# Side-chain substitutions in a minibinder against a Bacillales monooxygenase

The target is a monooxygenase from Bacillales.

Target sequence: MSAITINAILTAKPGKEDLLLKELQAVLEPSRAEAGCVQYVLHESMEKQGVFVFYEIWKDEEALKAHVEADHYKNYREKTADLVAERQVFRLRQI

Starting minibinder: SEELADELIDDIAKKDKWFLIDYLLDIFPLSKEQLKRVIRVIDRMLENHKDRPQAQKELKRDKARAERRLR

All structures here, and the effect of every sequence change, are computed predictions rather than measurements.

## L8E/D26S

Q: How does the starting design respond to L8E in helix 1 and D26S in helix 2?

A: The pair is predicted to be damaging. Binder Leu8 originally rests against target Val68, and binder Asp26 against target Val89. The variant cannot be placed reliably, so a mismatch between glutamate and nonpolar valine is only a possible cause. The starting design remains the incumbent, the best so far.

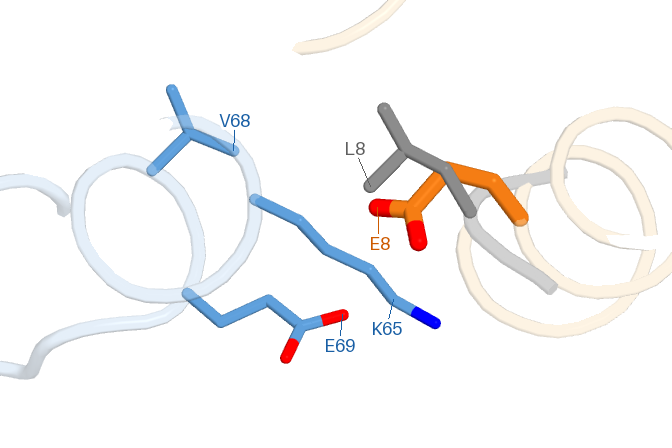
L8E near target Lys65, Val68 and Glu69, with the old side chain gray, the new one orange and target residues blue. Throughout, dashed lines are the polar contacts of just the one model drawn; some don't hold up in repeat predictions, and the text doesn't count them.

## Y23D/Q54V

Q: What follows from Y23D in helix 2 with Q54V in helix 4?

A: Computed binding goes up sharply. Binder Tyr23 lies against target Leu64 and Val68, whereas Asp23 forms salt bridges with target Arg77 and Arg87 and hydrogen-bonds to target Tyr73. Binder position 54 only grazes target Ala81 and Asp82 either way. Pairing an acid with the arginines probably drives the gain, though neither substitution is tested alone. Both are carried forward.

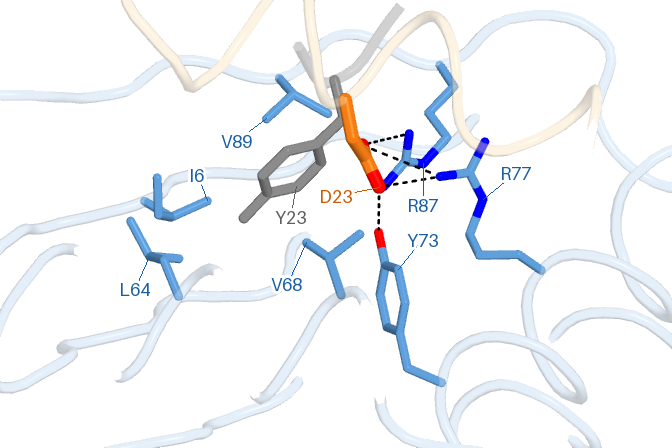
Y23D among target Leu64, Val68, Tyr73, Arg77 and Arg87.

## L4V

Q: What does shortening a helix 1 side chain through L4V do?

A: It gives a poorer predicted binder. Like leucine, binder Val4 contacts target Glu61, Glu62 and Lys65, but salt bridges disappear between binder Glu7 and target Lys65 and between binder Asp11 and target Lys74. The shorter, beta-branched valine may seat the helix differently. Leucine stays.

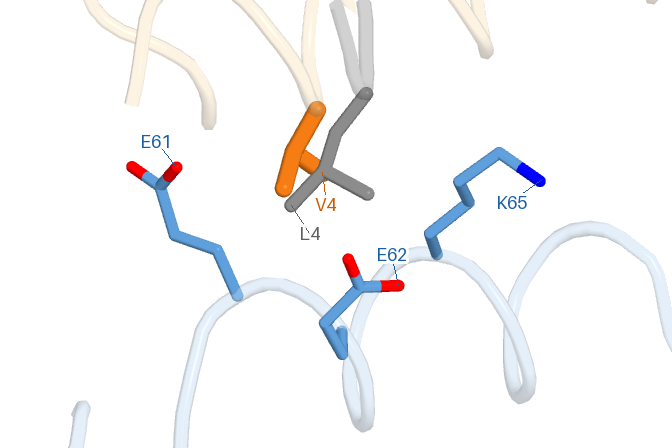
L4V beside target Glu61, Glu62 and Lys65.

## I27L/P29E

Q: How does I27L in helix 2 fare with P29E in the following loop?

A: The combination is predicted to be advantageous. Binder Leu27 keeps isoleucine's contacts with target Ile6, Leu64 and Val89, and its backbone hydrogen bond to target Arg91. Binder Pro29 skims target Glu61 and Arg91, while Glu29 has no lasting partner. These contacts do not explain the gain. The variant becomes the incumbent.

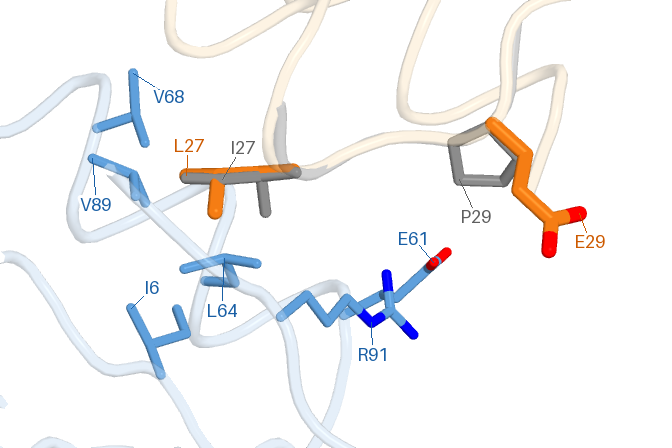
I27L/P29E with target Ile6, Glu61, Leu64, Val89 and Arg91.

## L27Y

Q: What happens when L27Y puts an aromatic ring at that helix 2 position?

A: Computed binding goes down steeply. Binder Tyr27 retains leucine's contacts, reaches target Val68 and hydrogen-bonds to target Arg87. However, binder Asp22 loses its salt bridge to that arginine, and binder Leu20 loses touch with target Lys74. The rigid ring may disturb neighboring interactions worth more than those it adds. The incumbent keeps Leu27.

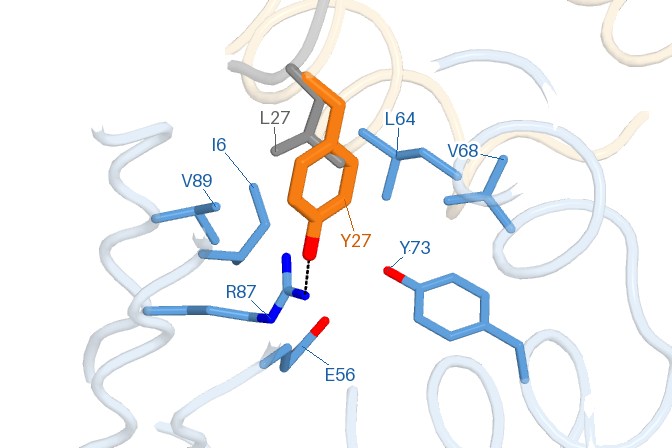
L27Y surrounded by target Ile6, Leu64, Val68, Tyr73, Arg87 and Val89.

## D11G

Q: What is the effect of removing a helix 1 side chain with D11G?

A: It is predicted to be tolerated, with little change. Binder Asp11 forms a salt bridge with target Lys74 but also sits near the like-charged target Glu69. Glycine makes no persistent contact, so losing an attraction and a repulsion may roughly cancel. The incumbent stands.

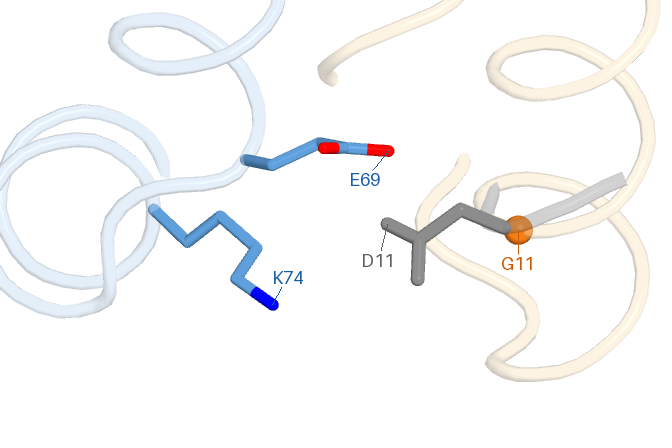
D11G near target Glu69 and Lys74.

## L8W/F19V

Q: How does a variant with L8W in helix 1 and F19V in helix 2 compare?

A: It is a much poorer predicted binder. Binder Trp8 still meets target Val68 but trades target Glu69 for Lys65. Binder Val19 keeps target Arg77 and Glu78 but lacks phenylalanine's contact with Lys74. The salt bridge from binder Glu7 to target Lys65 also goes. Extra bulk at one site, reduced coverage at the other, or both could be responsible, and neither substitution is kept.

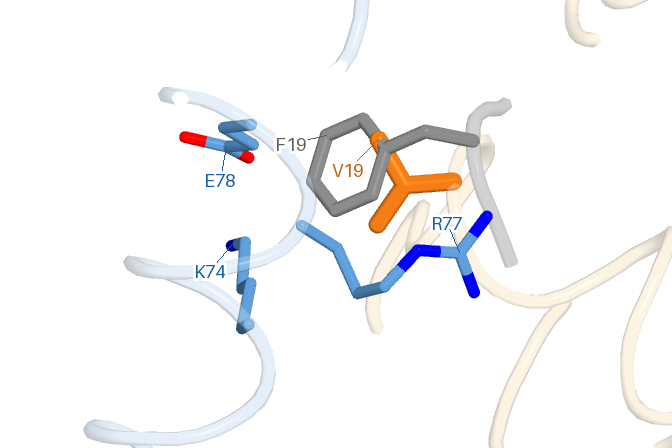
F19V against target Lys74, Arg77 and Glu78.

## L4Y

Q: What comes of enlarging binder position 4 through L4Y?

A: The substitution is predicted to be damaging. Tyrosine touches target Glu61, Glu62 and Lys65 just as leucine does, so the contacts offer no explanation. Together with the valine result, this suggests that leucine's size and shape suit the site, and it is retained.

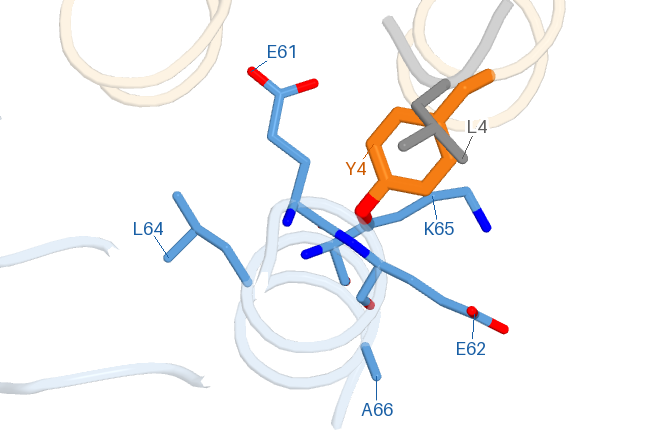
L4Y alongside target Glu61, Glu62, Leu64 and Lys65.

## F19L/F28H

Q: What if two binder phenylalanines change together, as F19L/F28H?

A: Computed binding drops greatly. In the incumbent, Phe19 lies across target Lys74, Arg77 and Glu78, and the loop's Phe28 meets target Leu64 and Lys65. Such rings can cover the hydrocarbon stems of charged side chains, which leucine or the more polar histidine may do less well. With no dependable structure for the variant, that remains conjecture. Both phenylalanines stay.

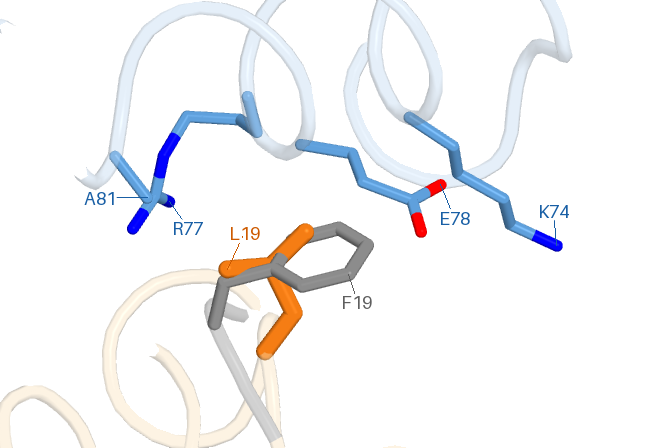
F19L near target Lys74, Arg77, Glu78 and Ala81.

## E7L/K15R

Q: How do E7L and K15R, both in helix 1, affect the design?

A: The result is a poorer predicted binder. Binder Leu7 still touches target Lys65 but cannot reproduce glutamate's salt bridge. Binder Arg15, like the lysine it replaces, holds a positive charge near target Lys74. The missing bridge seems the likelier cause, although it is not isolated. The pair is dropped.

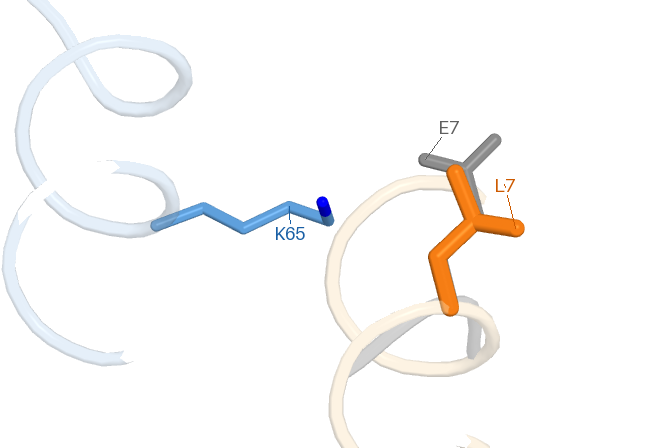
E7L next to target Lys65.

## L4K/F28D

Q: What results from introducing charges through L4K/F28D?

A: The pair is predicted to be severely damaging, and the incumbent holds. Binder Leu4 and Phe28 together cover target Glu61, Glu62, Leu64 and Lys65, but the variant has no trustworthy docked arrangement to compare. Although lysine might seem to complement the glutamates, the outcome suggests that nonpolar packing matters at one or both positions.

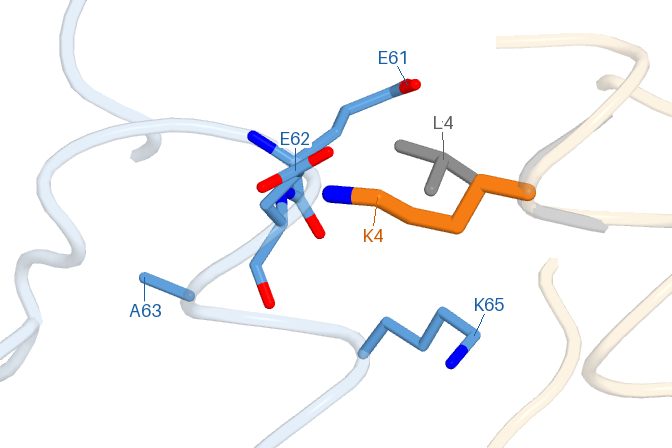
L4K near target Glu61, Glu62 and Lys65, with the variant overlaid on the earlier design's pose.

## E3R/D11S

Q: Where does computed binding go with E3R/D11S in helix 1?

A: It goes up. Binder Glu3 has no regular partner, whereas Arg3 forms a salt bridge with target Glu62. Binder Ser11 gives up aspartate's bridge to target Lys74 but also removes a negative charge beside target Glu69, which it only brushes. Because D11G changes little, the arginine plausibly contributes more. Both substitutions enter the incumbent.

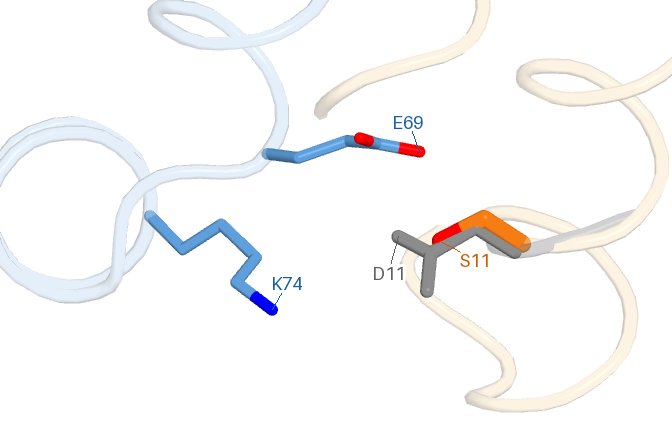
D11S with target Glu69 and Lys74.

## E58M

Q: What does E58M in helix 4 do?

A: It yields a better predicted binder and is carried forward. Binder Glu58 makes no sustained contact, while Met58 lightly touches target Arg77 and Ala81. Binder Val54 settles against target Asp82, which loses its salt bridge to binder Arg52. A less polar helix face may fit this edge of the site more closely.

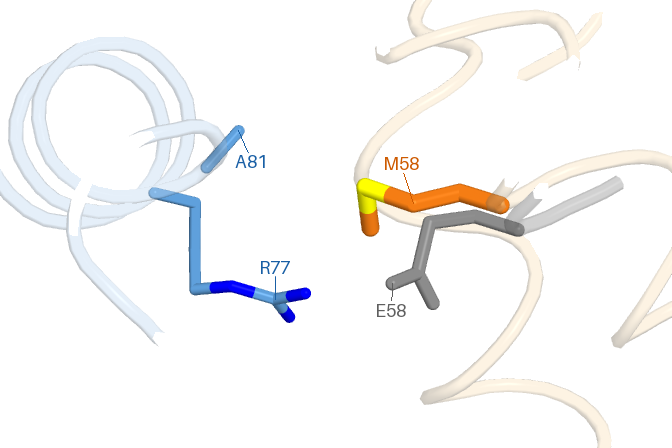
E58M close to target Arg77 and Ala81.

## E67K

Q: How does the charge reversal E67K in helix 4 turn out?

A: Computed binding is essentially unchanged. Neither glutamate nor lysine at binder position 67 engages the target consistently, which probably explains the indifference. The incumbent keeps glutamate.

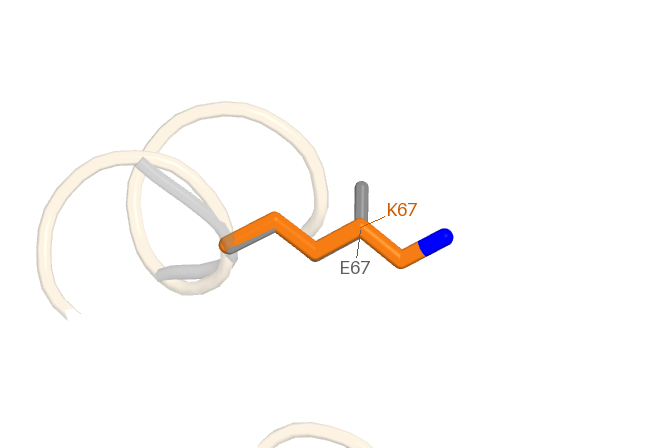
E67K, with no target residue near enough to draw.

## E47K

Q: What about the same reversal in helix 3, E47K?

A: It is predicted to be tolerated, without a gain. Binder position 47 lacks a stable target contact before and after. Binder Leu27 loses its contact with target Val89, apparently at little cost. The substitution is not adopted.

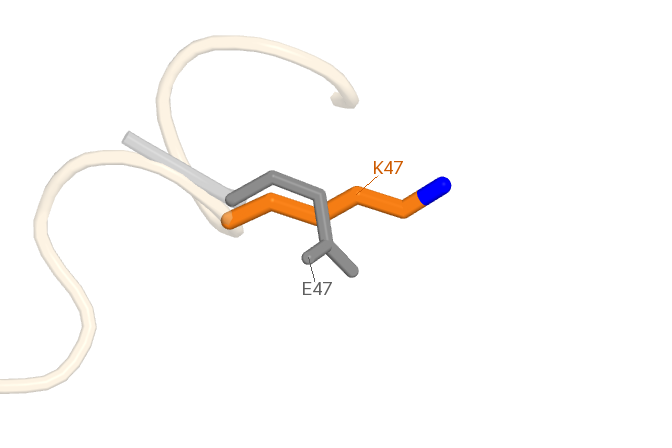
E47K, with no target residue within drawing range.

## K17D/L27K

Q: What happens with K17D in the loop before helix 2, combined with L27K?

A: The variant is a better predicted binder and becomes the incumbent. Binder Asp17 turns a lysine-to-lysine contact into a salt bridge with target Lys74. Binder Lys27 preserves leucine's packing against target Ile6, Leu64 and Val89 and adds a hydrogen bond to target Tyr73, though its charge lies near target Arg87. Binder Leu20 and Met58 gain packing with target Val68 and Ala81, respectively. Lysine's flexible stem may fit where tyrosine's ring does not, but its own contribution is unresolved.

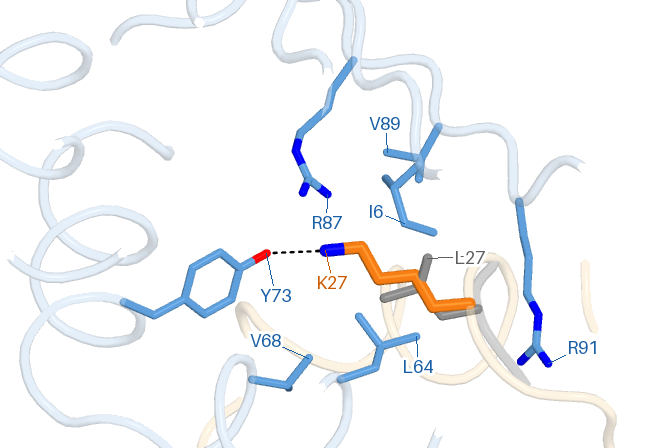
L27K among target Ile6, Leu64, Tyr73, Arg87 and Val89.

## E7N/D17W

Q: How does the incumbent respond when E7N/D17W replaces two acidic residues?

A: Computed binding falls a long way. Binder Asn7 scarcely reaches target Lys65, and binder Trp17 touches target Lys74 without pairing with its charge, so both lysines lose these salt bridges. The bridge from binder Arg3 to target Glu62 vanishes too. Lost charge pairing is a likely cause, though the blame cannot be divided. Neither substitution is kept.

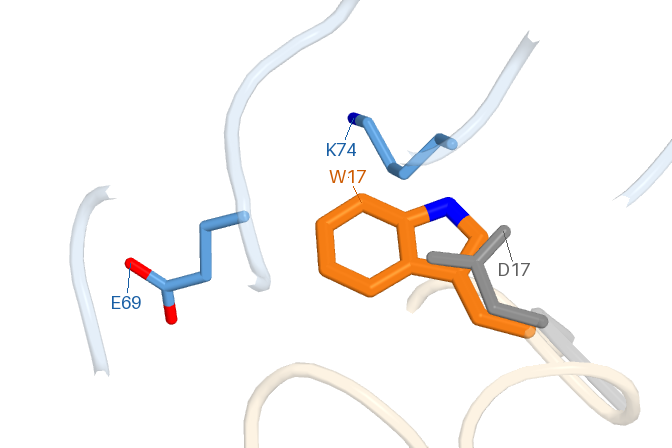
D17W beside target Glu69 and Lys74.

## The resulting design

The best design overall carries E3R/D11S/K17D/Y23D/I27K/P29E/Q54V/E58M. It is a far better predicted binder than the start, and its interface is modelled with confidence.

Final sequence: SERLADELIDSIAKKDDWFLIDDLLDKFELSKEQLKRVIRVIDRMLENHKDRPVAQKMLKRDKARAERRLR

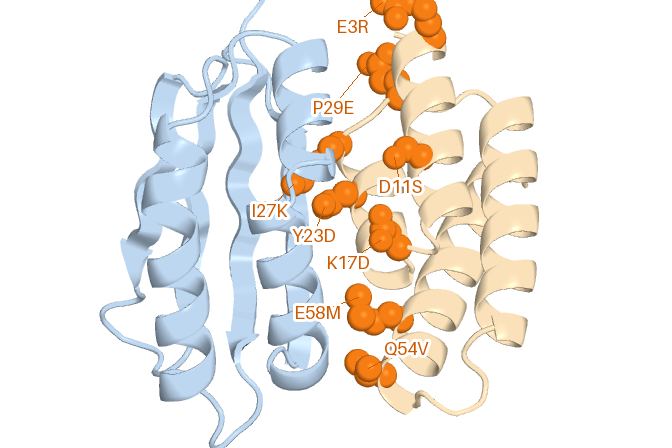
The final complex, with the target pale blue, the binder pale orange and side chains that differ from the start as orange spheres.

## What this target wants from a binder

The predictions favor acidic side chains facing the target's basic residues: binder Asp22 and Asp23 at target Arg77 and Arg87, binder Asp17 at target Lys74, and binder Glu7 at target Lys65. Opposite the target's acids, the favored design uses Arg3 to pair with target Glu62 and a small, neutral Ser11, which hydrogen-bonds to target Glu69 in the final model.

They also favor keeping nonpolar packing from binder Leu4, Leu8, Phe19 and Phe28, and adding Met58 near target Ala81. Binder position 27 appears to suit an aliphatic chain, from leucine or the stem of lysine, against target Ile6, Leu64 and Val89. Many of these preferences rest on paired substitutions, so individual contributions remain uncertain.

The predictions argue against valine or tyrosine at binder position 4, tyrosine at 27, and combinations that put charges at 4, 8 or 28, shrink Phe19, or remove the acids at 7 and 17. Reversing charges away from the interface, at binder positions 47 and 67, offers no predicted benefit.